# Recognition of a cupin domain by a minibinder

A site built largely from β-strands poses two chemical problems at once: its exposed backbone needs hydrogen-bond partners, and its nonpolar side chains need shelter without nearby charges being stranded away from water. The cupin type-2 domain-containing protein from Arcticibacter presented such a site to an 89-residue minibinder. All structures and outcomes described here were computed, and none was measured.

The target, possibly one domain of the protein: MFIHLDVDEIIPVSTSHAVGLKKILAQGSDQPVKLKQVAFGKLLPGQNVPIHVHPDMDEVYFFQNGYGIAKVDDVVYDLKPGIFVYIPAGSKHDISCSTTPLEFFYFGLENINEANTLLHP

The starting binder: NYLQIALEAEGNEVSFSITLVDPEEGTTQVFTMRFTEDDVSVTYEATDGSEAEINAEDPEFKEGGKSMARFLLRIFRKDGGLPDDDDDN

Predicted structure:
């Protein structure tokens, strides 16, 4: 699944006992099996993560500061504080900073099964 | 496998969570990052012995966590999910 959303625009739901708020950013069945590569990253104006593909890993970004763009499968998406992006395995993508240092949290979700098979069913 | 990625606010704390569930094996993996005004903490719990590469000791991780905390606390204060956002009157 591909996701590009602004968490500030999500209408939160109440938790159990109505004492807290929750925003679900992604959910689903038949999903990845392993959490990988949890880190924070930063791009300065003019820097980018070069275009690349992860054949076996979904890649997830949450941007908390700065401005830029993500190009995913040749489509341009705006990045600003509050943007959540879910990039499925096999999607071509890059990320670039525009005007203010782009700060983000990111991680991988790996789809490896023990079977030695092609990744494009 | 089932996945959920969520933000949650309760008390003076916001959390970012990643939950992976394998219903056939009855196993779970839960990553949680918890944010307050002054602290960022990370837990990763896996019932199947899984390990994740988490760079929580890096200075960049700690700095990024503080930046994320400031943003998330602001968002949920605006939404009314934190006690400091609105006093009971």
């Amino acid at each position: 699944m591909f996701i590009h959303l602004d968490v500030d625009e999500i209408i939160p739901v109440s938790t159990s006992h109505a004492v807290g708020l929750k925003k679900i950013l992604a959910q689903g069945s038949d999903q990845p099996v392993k959490l990988k590569q949890v880190a924070f990253g930063k791009l300065l104006p003019g820097q980018n993560v070069p275009i690349h593909v992860h054949p076996d890993m979904d890649e997830v970004y949450f941007f908390q500061n700065g401005y830029g763009i993500a190009k995913v499968d040749d489509v341009v998406y705006d990045l600003k504080p509050g943007i959540f992006v879910y990039i499925p395995a096999g999607s071509k993508h890059d990320i670039s900073c525009s005007t203010t240092p782009l700060e983000f949290f990111y991680f991988g979700l790996e789809n490896i099964n023990e079977a030695n098979t092609l990744l494009h069913p | 496998n089932y996945l959920q990625i969520a933000l949650e606010a309760e008390g003076n704390e916001v959390s970012f969570s990643i939950t992976l569930v394998d219903p056939e094996e009855g196993t779970t993996q839960v990553f949680t990052m918890r944010f307050t005004e002054d602290d960022v903490s990370v837990t990763y719990e896996a019932t199947d012995g899984s390990e994740a590469e988490i760079n929580a000791e890096d200075p960049e991780f700690k700095e990024g966590g503080k930046s994320m905390a400031r943003f998330l606390l602001r968002i949920f204060r605006k939404d009314g999910g934190l006690p400091d956002d609105d006093d009971d009157n």

Each mutant was made from the best binder so far, called the parent. Residues belong to the binder unless assigned to the target.

## Glu10 to Tyr, Gly64 to Gln

Introducing Glu10 to Tyr and Gly64 to Gln gave tighter predicted binding. In the helix, Gly64 had only grazed the target, whereas glutamine reached across target Phe40, Glu103 and Phe105. Tyr10, on the first strand, met target Val19 as glutamate had. Filling space beside the helix is a plausible explanation, although neither replacement was tested alone. This mutant became the parent.

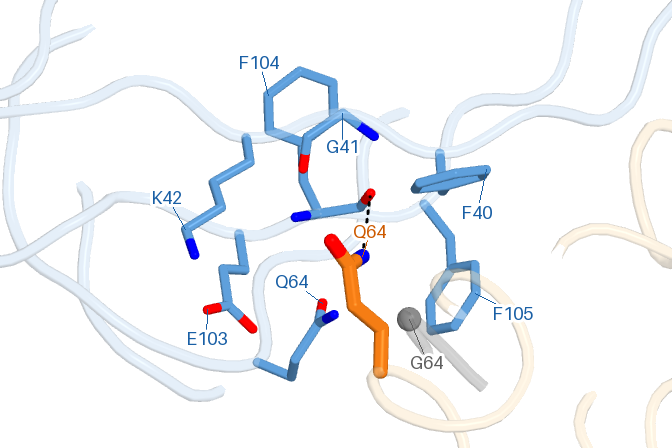
Gly64 to Gln near target Phe40, Glu103 and Phe105, with the old residue gray, the new orange and the target blue. Throughout, dashed lines are the polar contacts of just the one model drawn; the text follows the consensus of the predictions, so the two can differ.

## Phe31 to Glu, Asp58 to Tyr

When Phe31 to Glu and Asp58 to Tyr were put into the binder, predicted affinity fell. Glu31, on the third strand, still lay against target Leu35, Val38 and Phe107, nonpolar neighbors that probably could not repay the cost of desolvating a carboxylate. Loop residue 58 also lost its contact with target Phe40.

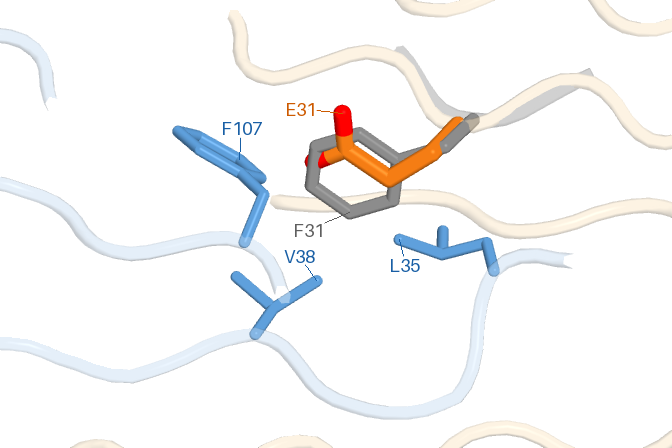
Phe31 to Glu beside target Leu35, Val38 and Phe107.

## Tyr2 to Gln, Gln4 to Val, Asn55 to Gln

Once these replacements were introduced, the modelled binder was neither tighter nor weaker. Positions 2 and 4 gave up hydrogen bonds to target Gln27, and position 4 also released target Lys22. Water may have substituted for those partners. Gln55 preserved its loop's backbone bond to target Val38. The parent was retained.

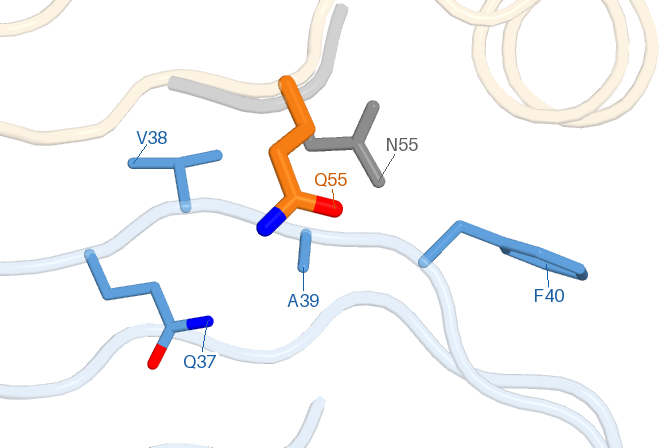
Asn55 to Gln beside target Val38, Ala39 and Phe40.

## Ile5 to Tyr, Leu7 to Asp, Phe76 to Asp

With these replacements, predicted binding went down. The first strand slipped in register: the backbone partner of position 5 changed from target Leu25 and Ala26 to target Lys23, and that of position 7 from target Lys23 to Leu21. Both positions lost their nonpolar contacts. A salt bridge from Asp76 in the helix to target Lys23 apparently did not compensate.

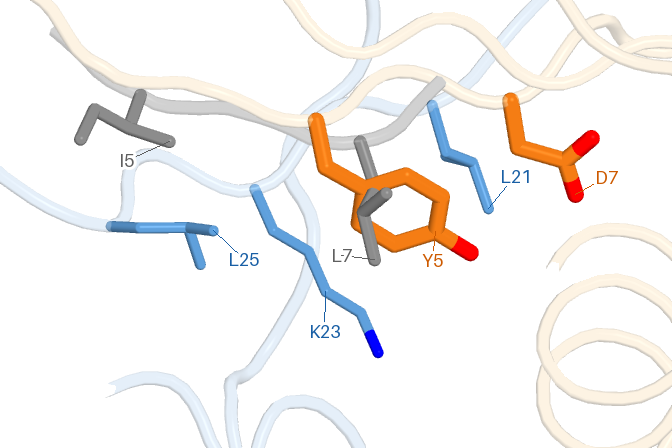
Ile5 to Tyr and Leu7 to Asp near target Leu21, Lys23 and Leu25, with the parent overlaid on the new pose.

## Ile5 to Ala, Tyr10 to Ile, Ser50 to Ala

Introducing this set left predicted binding steady. Ala5 made less side-chain contact than isoleucine but still touched target Phe84 and paired with the backbone of target Leu25 and Ala26, suggesting that pairing mattered more here than bulk. Ile10 drew back from target Val19, and loop residue 50 had little contact to lose. None was carried forward.

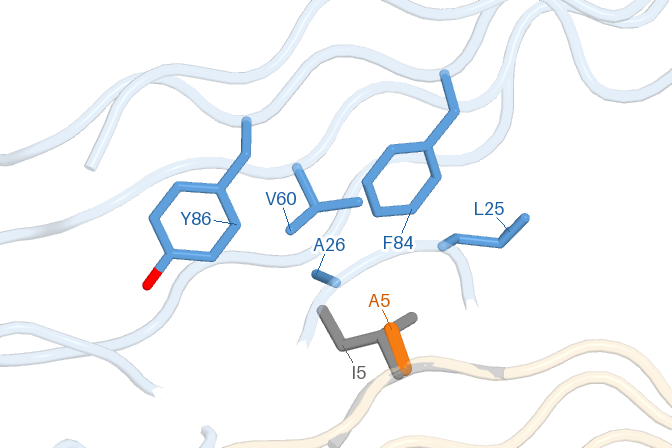
Ile5 to Ala among target Leu25, Ala26, Phe84 and Tyr86.

## Gln4 to Phe, Phe16 to Tyr, Ile54 to Arg

When these entered the binder, computed affinity fell. On the second strand, Tyr16 kept target Phe62 and Phe107 but exchanged target Leu25 and Phe84 for Phe105. Phe4 lacked glutamine's hydrogen bonds, and Arg54 brought a charged residue against target Val38. Added polarity on nonpolar surfaces may have been costly, but the effects could not be separated.

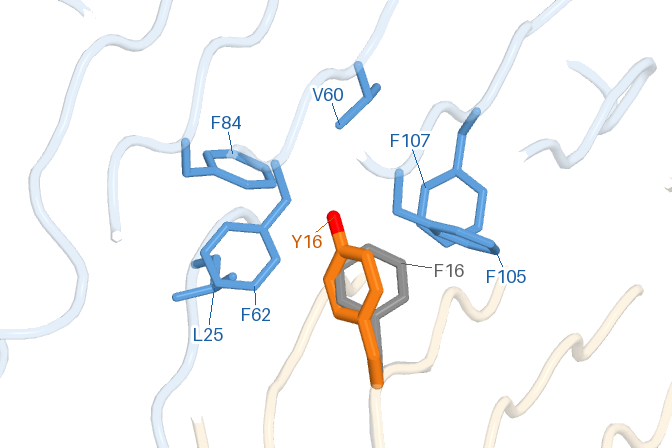
Phe16 to Tyr among target Leu25, Phe62, Phe84, Phe105 and Phe107.

## Glu60 to Val, Met68 to Asp

Once Glu60 to Val and Met68 to Asp were introduced into the helix, the binder was predicted to be weaker. Methionine had spanned target Phe62, Gln64 and Phe105, of which aspartate reached only the glutamine. Since Val60 maintained contact with target Phe40, withdrawing a flexible nonpolar chain from the aromatic rings was the likelier cause.

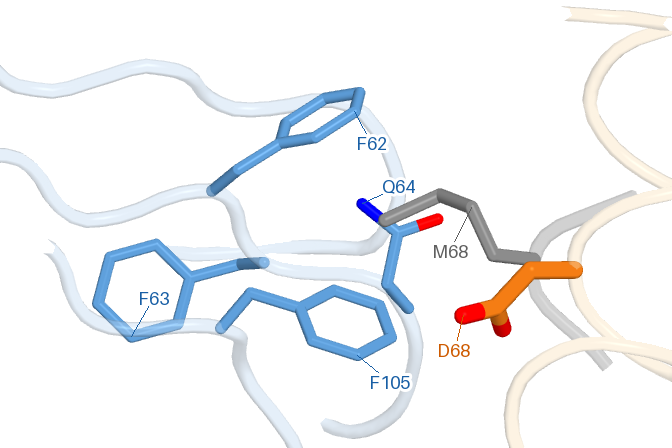
Met68 to Asp near target Phe62, Gln64 and Phe105.

## Asn1 to Asp, Tyr2 to Phe, Gly65 to Lys

Modelled binding went down with this combination. The amino terminus rearranged: Asp1 bonded to target Gln27 in place of the former backbone pairing with target Asp30 and Gln31, while Phe2 settled along target Ser29 to Pro32. In the helix, Lys65 met target Phe40. Either the rearrangement or the added bulk and charge could have been responsible.

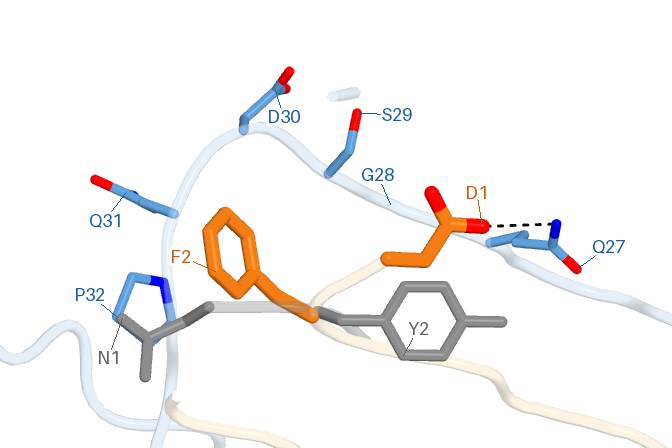
Asn1 to Asp and Tyr2 to Phe along target Gln27 to Pro32, with the parent overlaid on the new pose.

## Glu51 to Leu, Ala52 to Trp

Introducing Glu51 to Leu and Ala52 to Trp gave looser predicted binding. Alanine had fitted against target Leu35 and Lys36; tryptophan merely brushed the leucine, and Leu51 found no lasting partner. Glu53 and Asn55 lost backbone bonds to target Lys36 and Val38, respectively, as though the larger residue had displaced the loop.

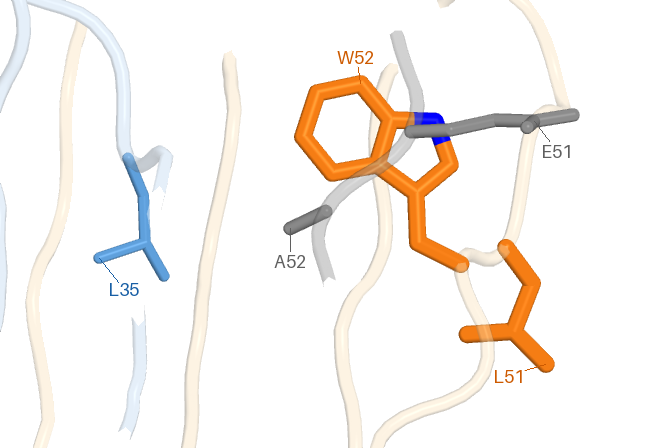
Ala52 to Trp and Glu51 to Leu near target Leu35, with the parent overlaid on the new pose.

## Ile18 to Trp, Phe61 to Val, Phe76 to Glu

When these were put into the binder, predicted affinity fell sharply. Trp18, on the second strand, added contacts with target Val60 and Leu109, but the helix lost ground. Val61 and Gln64 no longer reached target Phe105, Leu72 left target Phe62, and Glu76 left target Lys23. The bulky indole may have propped the surfaces apart just as the helix was deprived of aromatic support.

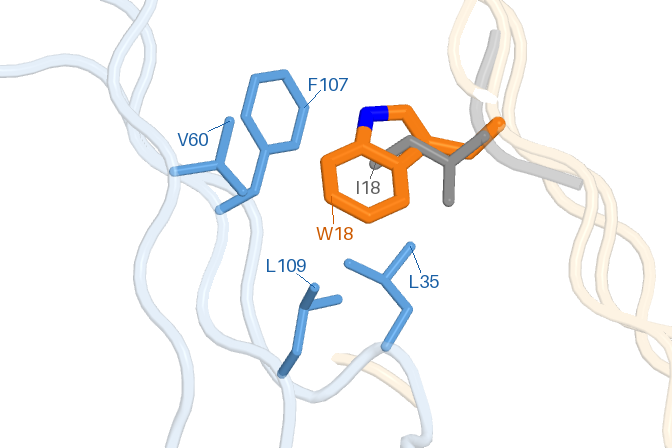
Ile18 to Trp among target Leu35, Val60, Phe107 and Leu109.

## Asp48 to Gln, Lys78 to His

Once Asp48 to Gln and Lys78 to His were introduced, the modelled binder became weaker. Asp48 in a loop had formed a salt bridge with target Lys34, and Lys78 in the helix with target Asp8. Neither successor held a contact, suggesting that one or both charge pairs were useful, although amino-terminal backbone bonds disappeared too.

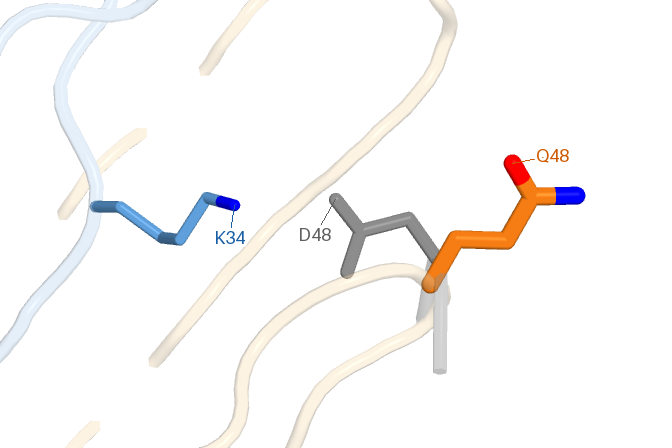
Asp48 to Gln near target Lys34.

## Ala6 to Phe, Tyr44 to Leu, Gln64 to Asp

With this set, computed binding went down. Asp64 kept glutamine's neighbors and hydrogen-bonded to the target's own Gln64, but its charge lay close to target Glu103 and was probably repelled. On the fourth strand, Leu44 scarcely reached target Leu35, against which tyrosine had rested. Phe6 touched target Lys22, as alanine had.

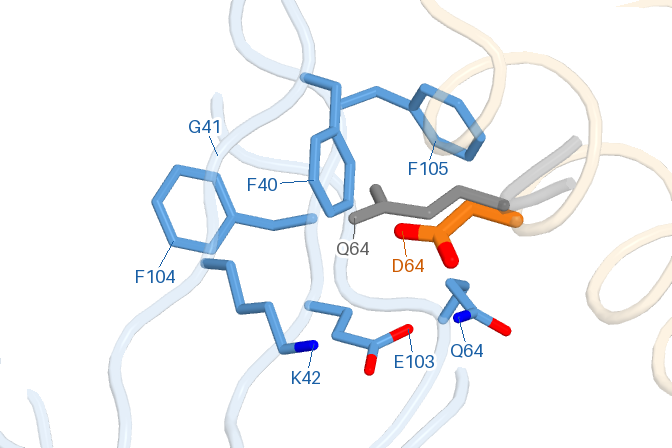
Gln64 to Asp near target Phe40, Gln64, Glu103 and Phe105.

## Asn1 to Leu, Asp79 to Leu, Gly80 to Ser

Introducing these replacements loosened predicted binding. Leu79 removed a like-charge approach to target Asp8 but also the salt bridge to target Lys23, perhaps an unfavorable exchange. Leu1 kept its backbone bond to target Asp30 while losing that to target Gln31, and Ser80 only skimmed target Leu21.

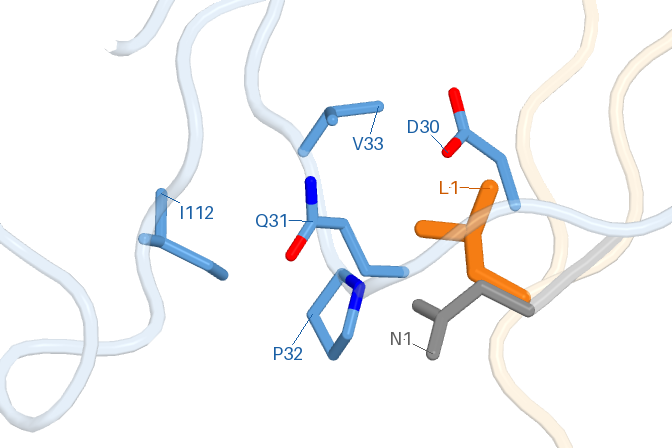
Asn1 to Leu beside target Asp30, Gln31, Pro32 and Val33.

## Leu3 to Met, Tyr44 to Arg, Ile54 to Asn

When the binder received these replacements, its expected affinity fell. Met3 preserved the backbone bond to target Gly28 and the contact with target Tyr86. Arg44, however, abandoned target Leu35, and Asn54 offered target Val38 an amide in place of hydrocarbon. Poorer cover for this nonpolar patch was a likely cause.

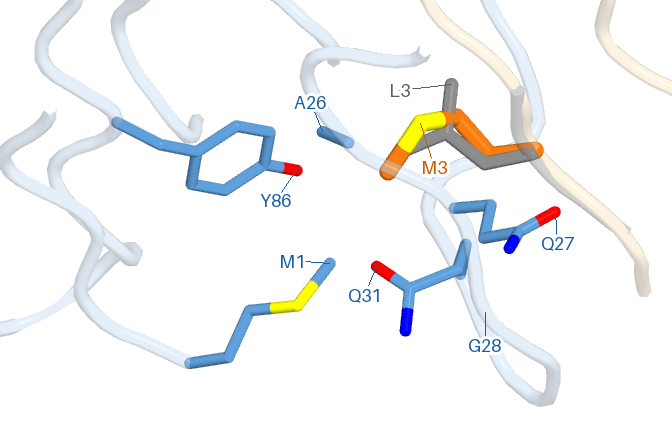
Leu3 to Met near target Ala26, Gly28 and Tyr86.

## Glu25 to Ala, Phe31 to Leu, Tyr44 to Phe

Once these were introduced, the binder was predicted to be tighter. Leu31 retained target Leu35, Val38 and Phe107, Phe44 retained target Leu35, and loop residue 25 stayed off the interface. Met33 gained target Phe107, while Asn1 lost its backbone bonds. These contacts did not clearly explain the gain, though a smaller hydrocarbon and a ring without its hydroxyl may have fitted better. This mutant became the parent.

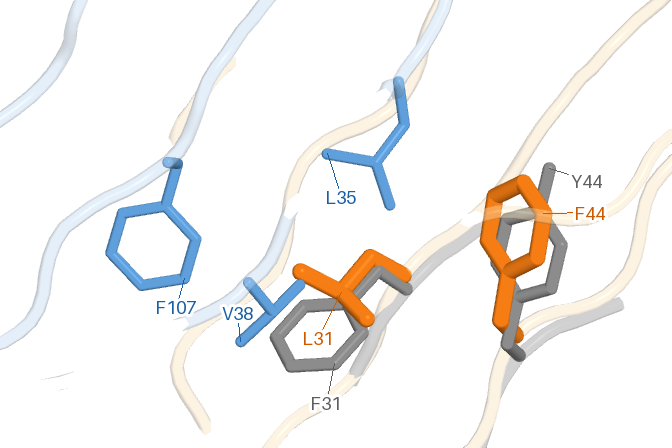
Phe31 to Leu and Tyr44 to Phe beside target Leu35, Val38 and Phe107.

## Leu3 to Ile, Gln29 to Glu, Ser67 to Arg

Predicted binding stayed put with this combination. Ile3 kept the backbone bond to target Gly28. New salt bridges joined Glu29 on the third strand to target Lys34, and Arg67 in the helix to target Glu103, but their attraction may only have balanced the cost of desolvation. The parent was kept.

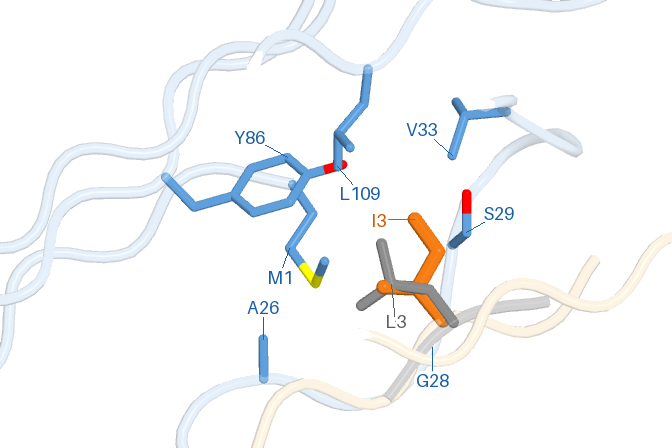
Leu3 to Ile near target Gly28, Ser29, Val33 and Tyr86.

## Ala6 to Val, Gly81 to Asn

Introducing Ala6 to Val and Gly81 to Asn left modelled binding steady. Val6 still touched target Lys22, and loop residue 81 remained unengaged. That lysine lost its hydrogen bond to binder Gln4 and its salt bridge to binder Glu8, apparently at little net cost. Neither replacement was adopted.

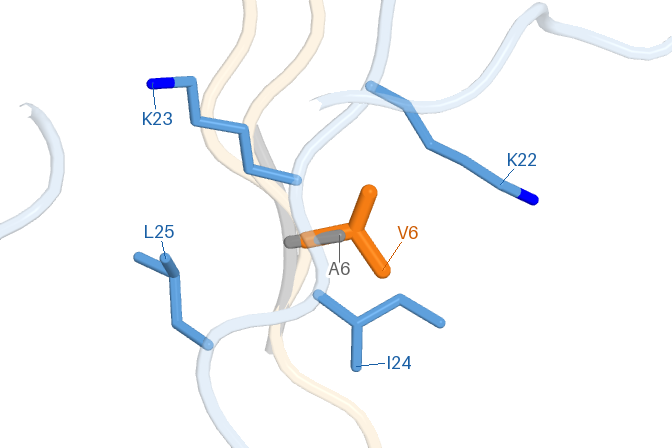
Ala6 to Val beside target Lys22 to Leu25.

## Leu3 to Ile, Leu7 to Glu

When Leu3 to Ile and Leu7 to Glu were put in, predicted affinity fell. Both positions kept their backbone pairing, but Glu7 lost target Val7 and set a charge beside target Leu25 and Phe62. Because Ile3 had been tolerated in other company, the carboxylate was the more probable cause.

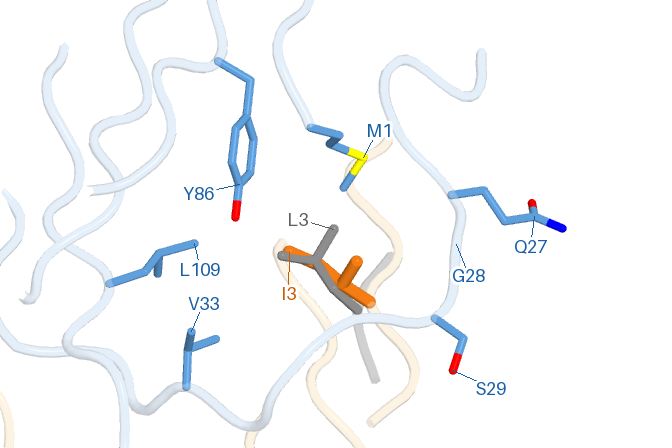
Leu3 to Ile near target Gln27, Gly28 and Tyr86.

## Tyr2 to Lys, Asp22 to Asn, Glu24 to Lys

Once these replacements were introduced, the modelled binder became weaker. Asn22, on the second strand, lost aspartate's contact with target Pro32. Lys2 remained marginal and Lys24 unengaged, while Asn1 regained backbone bonds to target Asp30 and Gln31. The contacts offered no clear explanation, though the shift toward positive charge may have mattered.

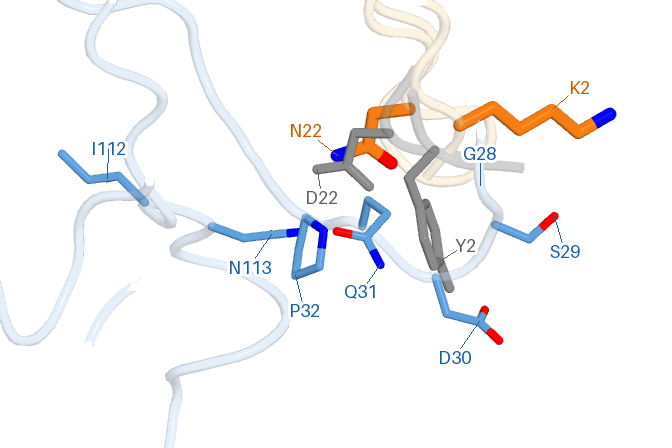
Tyr2 to Lys and Asp22 to Asn near target Gly28 to Pro32, with the parent overlaid on the new pose.

## The resulting binder and the demands of the site

The best design carried Glu10 to Tyr, Glu25 to Ala, Phe31 to Leu, Tyr44 to Phe and Gly64 to Gln. Its interface was confidently modelled, and it was predicted to bind more tightly than the starting binder.

Its sequence: NYLQIALEAYGNEVSFSITLVDPEAGTTQVLTMRFTEDDVSVTFEATDGSEAEINAEDPEFKEQGKSMARFLLRIFRKDGGLPDDDDDN

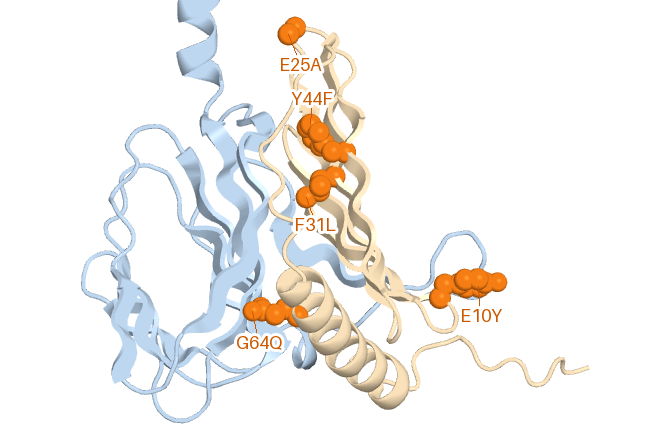
The final complex, with the target pale blue, the binder pale orange and side chains that differ from the start as orange spheres.

Because replacements came in groups, preferences at single positions remain inferences. The predictions favored intact backbone pairing, both of the first strand along target Leu21 to Gly28 and of loop residues 53 and 55 with target Lys36 and Val38. They favored nonpolar side chains over the target's hydrophobic face: leucine at 7 and 31, isoleucine at 18 and 54, methionine at 68, and phenylalanine at 16, 44, 61 and 76. Neutral glutamine suited position 64, and Asp48, Lys78 and Asp79 supplied complementary charges. Position 5 accepted alanine as well as isoleucine, and extra salt bridges brought no evident gain.

The predictions disfavored mutants with carboxylates at 7, 31, 64, 68 or 76, with large rings at 5, 18 or 52, or without the charges at 48, 78 and 79.